# Reviewing a helical minibinder against lysozyme

The starting design is a 94-residue minibinder that lays two helices against lysozyme.

Target sequence: MSLIANIKENEGFCGEIYEDTRGYKTIGYGFLVAALSKNELALNGGKVEPMSREAADQILELKLKKLKPRVFEAFAWLQDKPQNVQDVVIEMCYQMGVVKVQKFVTTLHHIRMGEYEKAITNGLRSLWAQQTPNRAKKVLNGLLAKH

Starting binder sequence: SEEEKIRELEELELLKKEAIKVFISSLKIIKERFKNIEKDIEKVLKAGSSASKSELESIEYQLDEAIEDLKDTFKWFKSFLKQNKKEQKEVLKR

A model of the two together, with the target as the first chain:
């Protein structure tokens, strides 16, 4: 399953503004309204709500287009890894941000060394895995993907 | 084996050095975020009553995020060093 398909499945779609668990206005595939740029809003006719699935798809692609260079800048070694490994780290960065993912020092060391089972074991001991265990397991198991 | 213990200790030391680099990098990023927030606040002050609600909400969000990142970075670094030291002691005991 592609990176984009995984993110859509894990985030779900909502075309109307709702509040997340912290009270922040949210829409689309988990987009914080305060974090939507003018270029992103232009994809939805210059407005936040209602947001079409088509606009949300385009906004997600734009967010990933902006995110990926920052991921590879932070983890230059990742460019040499297979696509499934790259997708795992990119998806972690989409969920948590690059700065928080950088703190997975031991997990990332194992990924860099190609020690994927050690990386999964270590990553599953994280607060991230405690808070979202099904998502963390699904994402990290992508390190062992054969397709 | 003694060679395996040496490799484990060398790996743990490498991870400690990487954590220190990540900590320094994180502080630099957070410092830059605060500088950008300061610039955005200065723009709002110059705009006066013409500043939009969305501009103010964006500043508040960025400030909350930067403060949380700073707190999390400090907690993470202390915890990482403590756990790294504990693991090195455990390897030495074997």
């Amino acid at each position: 399953m592609s990176l984009i398909a995984n993110i859509k499945e894990n985030e779900g779609f909502c075309g109307e503004i709702y509040e997340d668990t912290r009270g922040y206005k949210t829409i689309g595939y988990g987009f914080l309204v305060a974090a939507l740029s003018k270029n992103e809003l232009a994809l939805n006719g210059g407005k936040v709500e209602p947001m079409s699935r088509e606009a949300a798809d385009q906004i997600l692609e734009l967010k990933l287009k902006k995110l990926k260079p920052r991921v590879f800048e932070a983890f230059a070694w990742l460019q040499d890894k297979p696509q499934n490994v790259q997708d795992v780290v990119i998806e972690m960065c989409y969920q948590m941000g690059v700065v928080k993912v950088q703190k997975f020092v031991t997990t990332l060391h194992h990924i860099r060394m190609g020690e994927y089972e050690k990386a999964i074991t270590n990553g599953l001991r994280s607060l991230w895995a405690q808070q979202t265990p099904n998502r963390a397991k699904k994402v990290l198991n992508g390190l062992l993907a054969k397709h | 084996s003694e060679e395996e213990k040496i490799r484990e200790l060398e790996e743990l030391e490498l991870l400690k050095k990487e954590a220190i680099k990540v900590f320094i990098s994180s502080l630099k990023i957070i410092k830059e975020r605060f500088k950008n927030i300061e610039k955005d606040i200065e723009k709002v002050l110059k705009a006066g009553s013409s500043a939009s609600k969305s501009e103010l909400e964006s500043i508040e969000y960025q400030l909350d995020e930067a403060i949380e990142d700073l707190k999390d970075t400090f907690k993470w670094f202390k915890s990482f060093l403590k756990q790294n030291k504990k693991e090195q002691k455990e390897v030495l005991k074997r």

All structures and binding effects here come from a computer model, with nothing measured. Residues belong to the binder unless assigned to the target.

On the first helix, Glu11 and Leu15 meet lysozyme's His109, Leu15 also touches its Thr106, Val22 rests on its Gln102, Lys103 and Val105, and Ile29 covers its Val99. On the second, Tyr61 lies against the target's Leu32 and Ala34, Asp64 hydrogen-bonds to its Tyr24, and Thr73, Trp76 and Phe80 gather around its Lys103 and Val105. Each candidate is built on and compared with the template, the best design so far.

## Phe19 and Ile69

With phenylalanine in place of Ala19 and isoleucine in place of Asp69, predicted binding is essentially unchanged. Two glancing contacts give way to hydrophobic packing, Phe19 on lysozyme's Val105 and Ile69 on its Val99. Glu11 meanwhile leaves the target's His109, which may offset the gain.

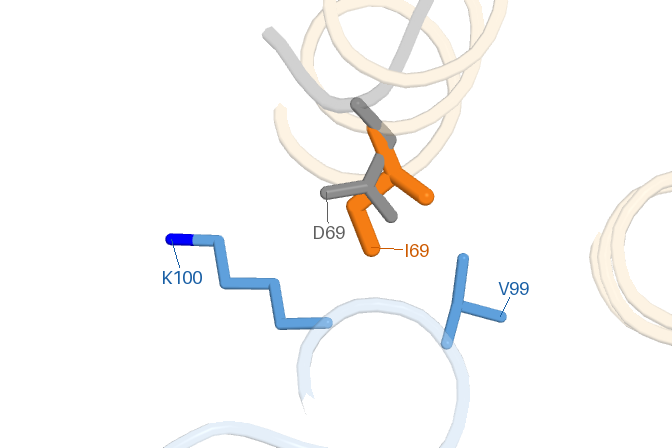
Isoleucine in place of Asp69 near lysozyme's Val99 and Lys100, with the old side chain gray, the new one orange and target residues blue. Here and below, any dashes link polar atoms that lie close in one sampled model; the discussion ignores those that don't recur across predictions.

## Ala15 and Arg25

Alanine in place of Leu15 and arginine in place of Ser25 come out far behind in the prediction. Alanine is too short to cover the target's Thr106 and His109, and Glu11 also loses its hold. Arg25 only grazes the surface, so lost leucine packing is the likelier cause, though neither replacement is tested alone.

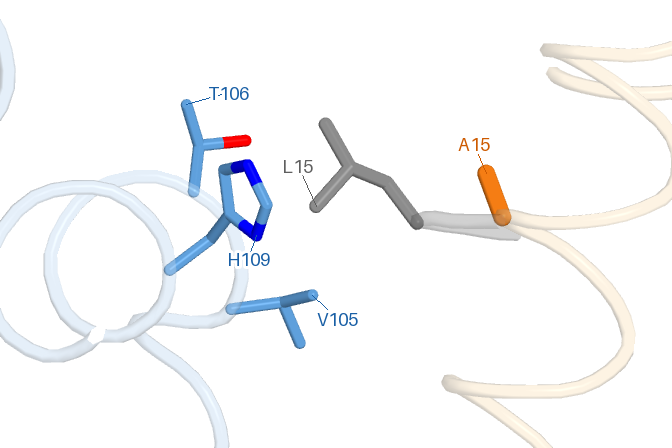
Alanine in place of Leu15, beside lysozyme's Val105, Thr106 and His109.

## Ala64, Met80 and Met87

Alanine in place of Asp64, with methionine in place of both Phe80 and Glu87, makes little difference in silico. The hydrogen bond to lysozyme's Tyr24 and the ring against its Val105 disappear, while position 87 stays off the interface. Those contacts may be dispensable, or offset by new Ser26 bonds to the target's Gln102 and Lys103.

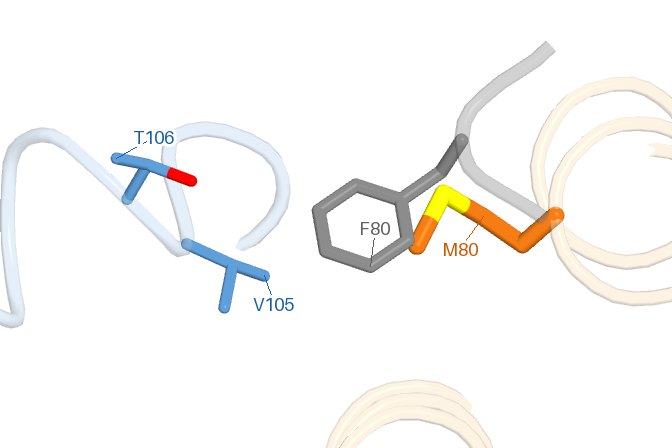
Methionine in place of Phe80, near lysozyme's Val105 and Thr106.

## Gln22 and Tyr73

Glutamine in place of Val22 and tyrosine in place of Thr73 finish level with the template in the prediction. Both hydrogen-bond to lysozyme's Gln102, and Gln22 reaches its Phe75. However, the bonds from positions 73 and 76 to the target's Lys103 go, suggesting an even trade.

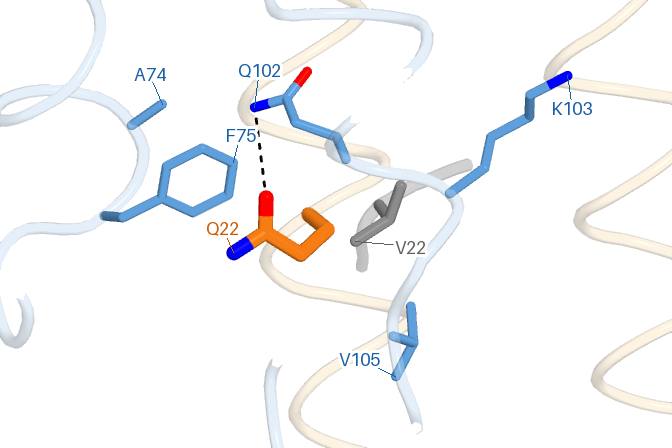
Glutamine in place of Val22, among lysozyme's Ala74, Phe75, Gln102, Lys103 and Val105.

## Val64 and Asp76

A candidate with valine in place of Asp64 and aspartate in place of Trp76 is less likely to bind, by the model. Asp76 forms a salt bridge with lysozyme's Lys103 but gives up tryptophan's bond to that residue's backbone and its cover over the target's Val105. Val64 drops the bond to lysozyme's Tyr24, a loss tolerated earlier, so suspicion falls on position 76.

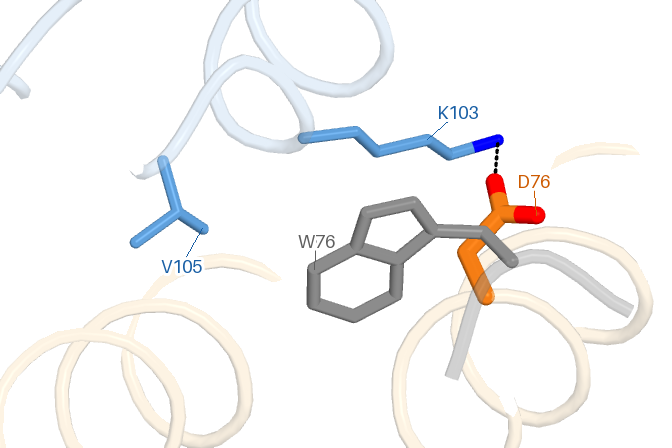
Aspartate in place of Trp76, beside lysozyme's Lys103 and Val105.

## His22, Glu73 and Gln76

Predicted binding holds steady with histidine in place of Val22, glutamate in place of Thr73 and glutamine in place of Trp76. Positions 73 and 76 still touch lysozyme's Lys103 but no longer hydrogen-bond to it. His22 bonds to the target's Gln102 and spreads across its Phe75, Val105 and Leu108, perhaps compensating for the missing tryptophan.

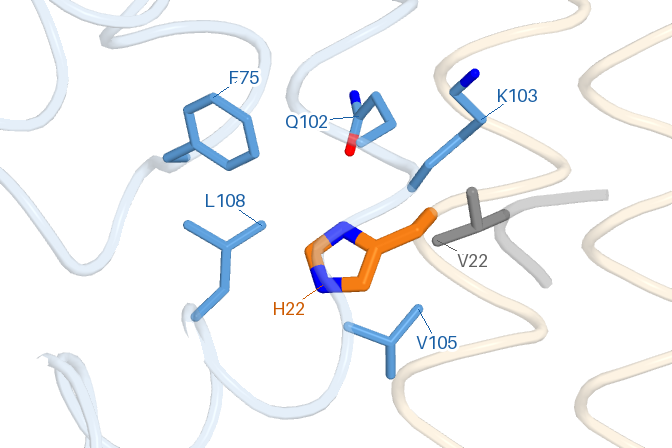
Histidine in place of Val22, among lysozyme's Phe75, Gln102, Lys103, Val105 and Leu108.

## Gln11 and Met68

Glutamine in place of Glu11 and methionine in place of Glu68 perform much like the template in silico. Gln11 keeps the hydrogen bond to lysozyme's His109 and removes a negative charge near its Glu115, but packs less. Position 68 only skims the target with either side chain.

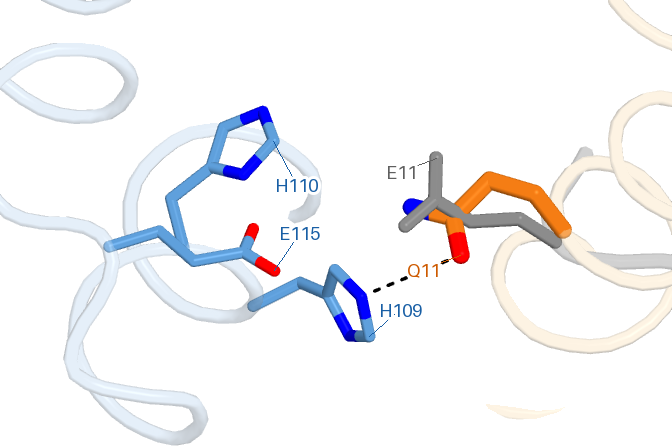
Glutamine in place of Glu11, near lysozyme's His109, His110 and Glu115.

## Leu33 and Lys87

The prediction hardly moves for leucine in place of Arg33 and lysine in place of Glu87. Only a faint touch on lysozyme's Val99 is lost, and the charge reversal lies outside the interface.

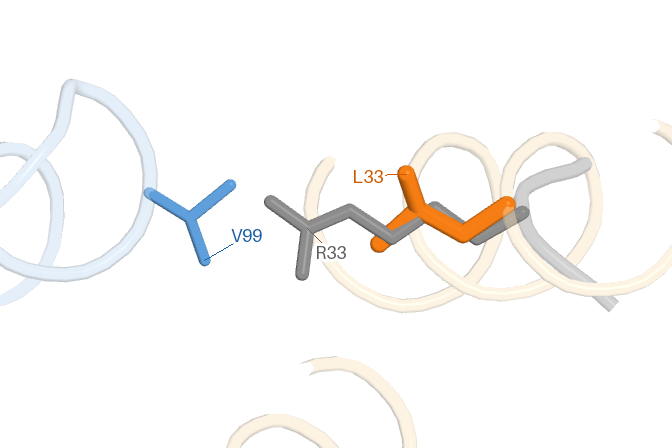
Leucine in place of Arg33, shown with lysozyme's Val99.

## Val14 and Trp61

Valine in place of Leu14 and tryptophan in place of Tyr61 leave predicted binding about the same. Position 14 still just brushes lysozyme's His109. The larger ring keeps the target's Leu32 and exchanges its Ala34 for its Tyr24, so either aromatic seems to fit.

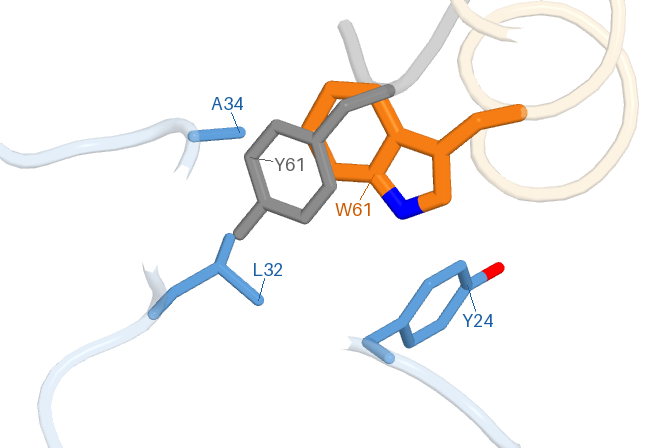
Tryptophan in place of Tyr61, beside lysozyme's Tyr24, Leu32 and Ala34.

## Asn26 and Asp55

Asparagine in place of Ser26 and aspartate in place of Glu55 come out ahead in the prediction, and both enter the template. Where serine barely reached, Asn26 rests on lysozyme's Val99 and hydrogen-bonds to its Gln102 and Lys103, as suits an amide that can both donate and accept. Asp69 also pairs with the target's Lys100. Position 55 makes no lasting contact, so Asn26 is the probable source of the gain.

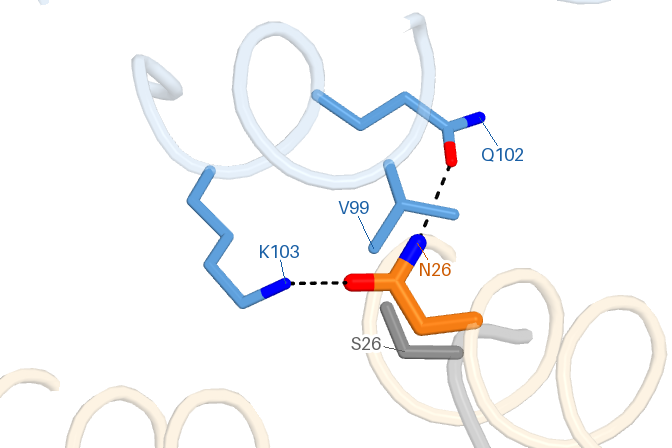
Asparagine in place of Ser26, facing lysozyme's Val99, Gln102 and Lys103.

## Ile26 and Glu76

Isoleucine in place of Asn26, together with glutamate in place of Trp76, underperforms in silico. Ile26 meets the same three target residues but cannot form side-chain hydrogen bonds. Glu76 loses the bond to lysozyme's Lys103 backbone and the packing on its Val105. Either loss could explain the decline.

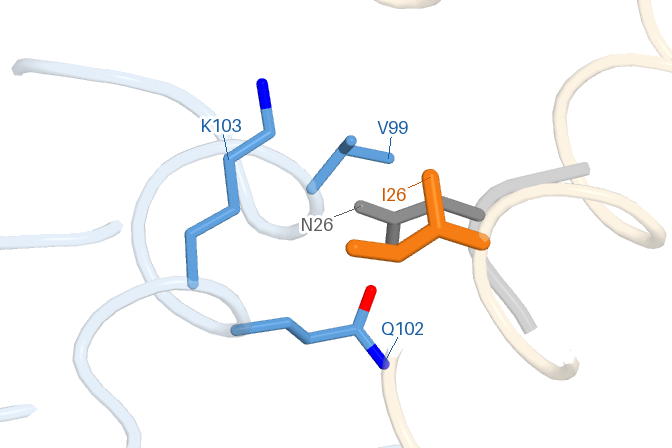
Isoleucine in place of Asn26, facing lysozyme's Val99, Gln102 and Lys103.

## Leu18, Asn58 and Pro74

With leucine in place of Glu18, asparagine in place of Ser58 and proline in place of Phe74, predicted binding is improved, and all three are carried forward. Asn58 turns a marginal contact with lysozyme's Ala34 into packing and a backbone hydrogen bond. Position 18 remains peripheral and position 74, where proline could disturb the helix, stays off the target. Credit cannot be assigned to any one replacement.

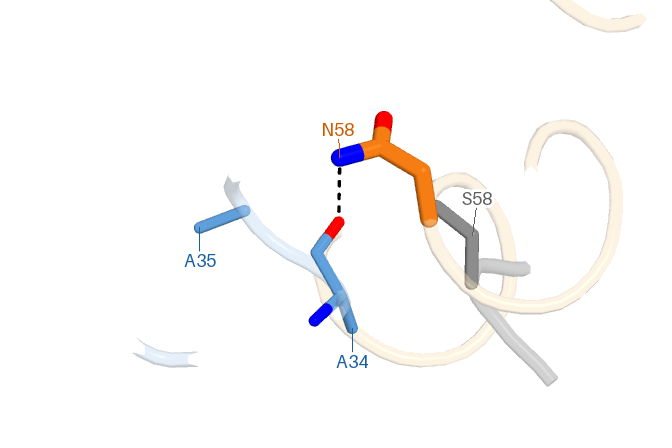
Asparagine in place of Ser58, beside lysozyme's Ala34 and Ala35.

## Ile14, Ser58 and Glu72

Isoleucine in place of Leu14, serine in place of Asn58 and glutamate in place of Asp72 roughly tie with the new template in the prediction. Positions 14 and 72 stay at the fringe. Ser58 packs less but now keeps the bond to lysozyme's Ala34 backbone, so asparagine itself may not explain the preceding gain.

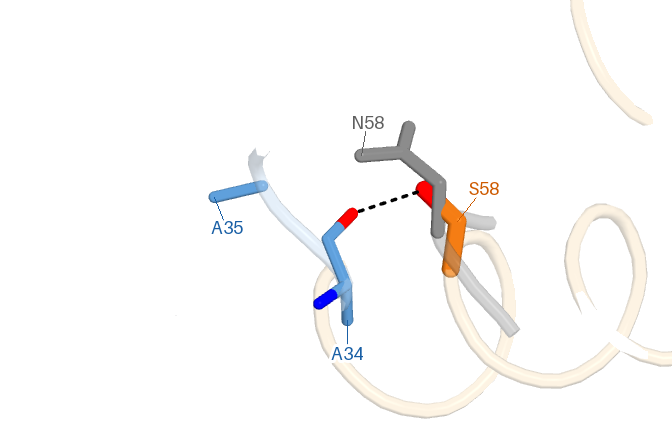
Serine in place of Asn58, beside lysozyme's Ala34 and Ala35.

## Ala55 and Ser58

Alanine in place of Asp55 and serine in place of Asn58 are about as likely to bind as the template, by the model. Serine again preserves the backbone bond. Ala55 gives up only a slight touch on lysozyme's Lys38, suggesting that the aspartate contributes little.

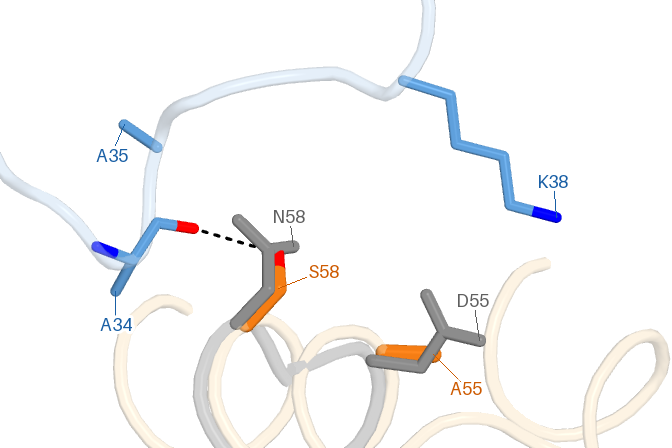
Serine in place of Asn58 and alanine in place of Asp55, near lysozyme's Ala34, Ala35 and Lys38.

## Lys26 and Leu58

Predicted binding is reduced by lysine in place of Asn26 with leucine in place of Asn58. Lys26 bonds to lysozyme's Val99 backbone, but loses the bonds to its Gln102 and Lys103 and brings positive charge close to the latter. Leu58 lies against the target's Ala34 and Ala35 without a hydrogen bond. New salt bridges elsewhere apparently do not compensate.

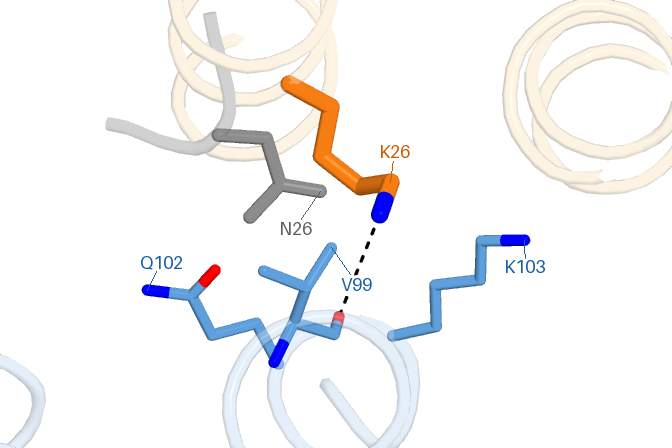
Lysine in place of Asn26, facing lysozyme's Val99, Gln102 and Lys103.

## Asn22, Leu68 and Glu76

Asparagine in place of Val22, leucine in place of Glu68 and glutamate in place of Trp76 fall far behind in silico. Positions 22 and 76 both leave lysozyme's Val105, and Leu68 forfeits the salt bridges that Glu68 makes in this template with the target's Arg22 and Lys100. Asn26 and Asn58 lose their hydrogen bonds too. The combined losses probably outweigh Asn22's new bond to the target's Gln102 backbone and Glu76's salt bridge with its Lys103.

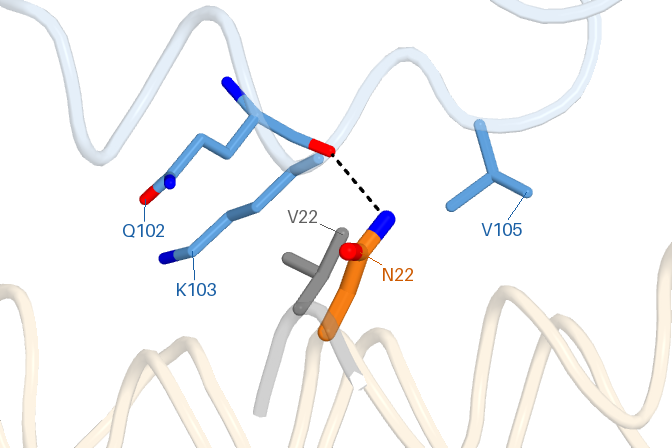
Asparagine in place of Val22, beside lysozyme's Gln102, Lys103 and Val105.

## Gly19, Ser22 and Gly57

Glycine in place of both Ala19 and Glu57, with serine in place of Val22, leaves predicted binding much as it was. Both glycines occupy marginal positions. Ser22 leaves lysozyme's Val105 but bonds to its Gln102 backbone, a trade that seems affordable with Trp76 present.

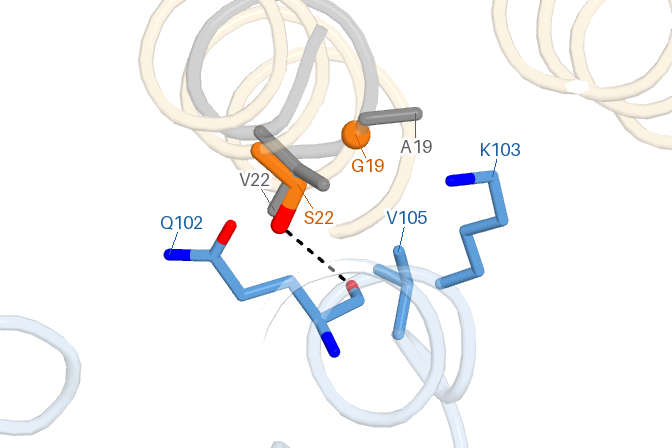
Serine in place of Val22, near lysozyme's Gln102, Lys103 and Val105.

## The resulting design and what lysozyme asks of it

The best design carries Leu18, Asn26, Asp55, Asn58 and Pro74. It comes out far ahead of the start in the prediction, with a confidently modelled interface.

Final binder sequence: SEEEKIRELEELELLKKLAIKVFISNLKIIKERFKNIEKDIEKVLKAGSSASKSDLENIEYQLDEAIEDLKDTPKWFKSFLKQNKKEQKEVLKR

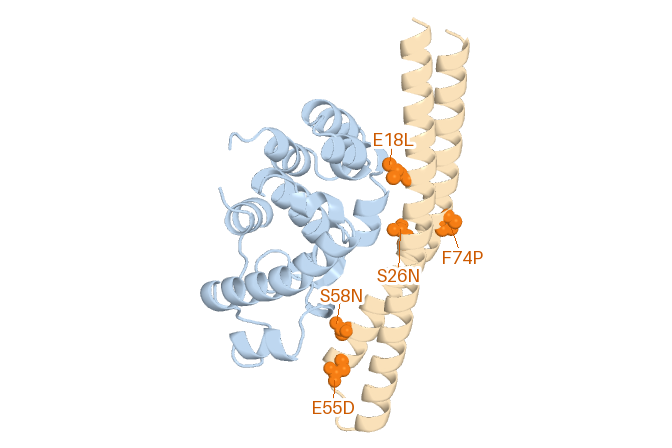
The final complex, with lysozyme pale blue, the binder pale orange and side chains that differ from the start as orange spheres.

The predictions favor hydrophobic cover combined with well-placed hydrogen bonds, chiefly along the target's Val99 to His109. They support leucine at binder position 15 over the target's Thr106 and His109, asparagine at 26 bridging its Gln102 and Lys103, and tryptophan at 76 over its Lys103 and Val105. Position 58 appears suited to a small polar side chain that bonds to the target's Ala34 backbone. Position 61 accepts either aromatic tried, and 22 tolerates several side chains that keep contact with the target's Gln102. Acids at 65, 68 and 69 complement lysozyme's Arg22 and Lys100, though their individual value is untested.

The replacements to avoid, each seen only in combination, are alanine at 15, isoleucine or lysine at 26, leucine at 58 and an acid at 76. Every candidate with an acid at 76 falls behind in the prediction, even when it gains a salt bridge.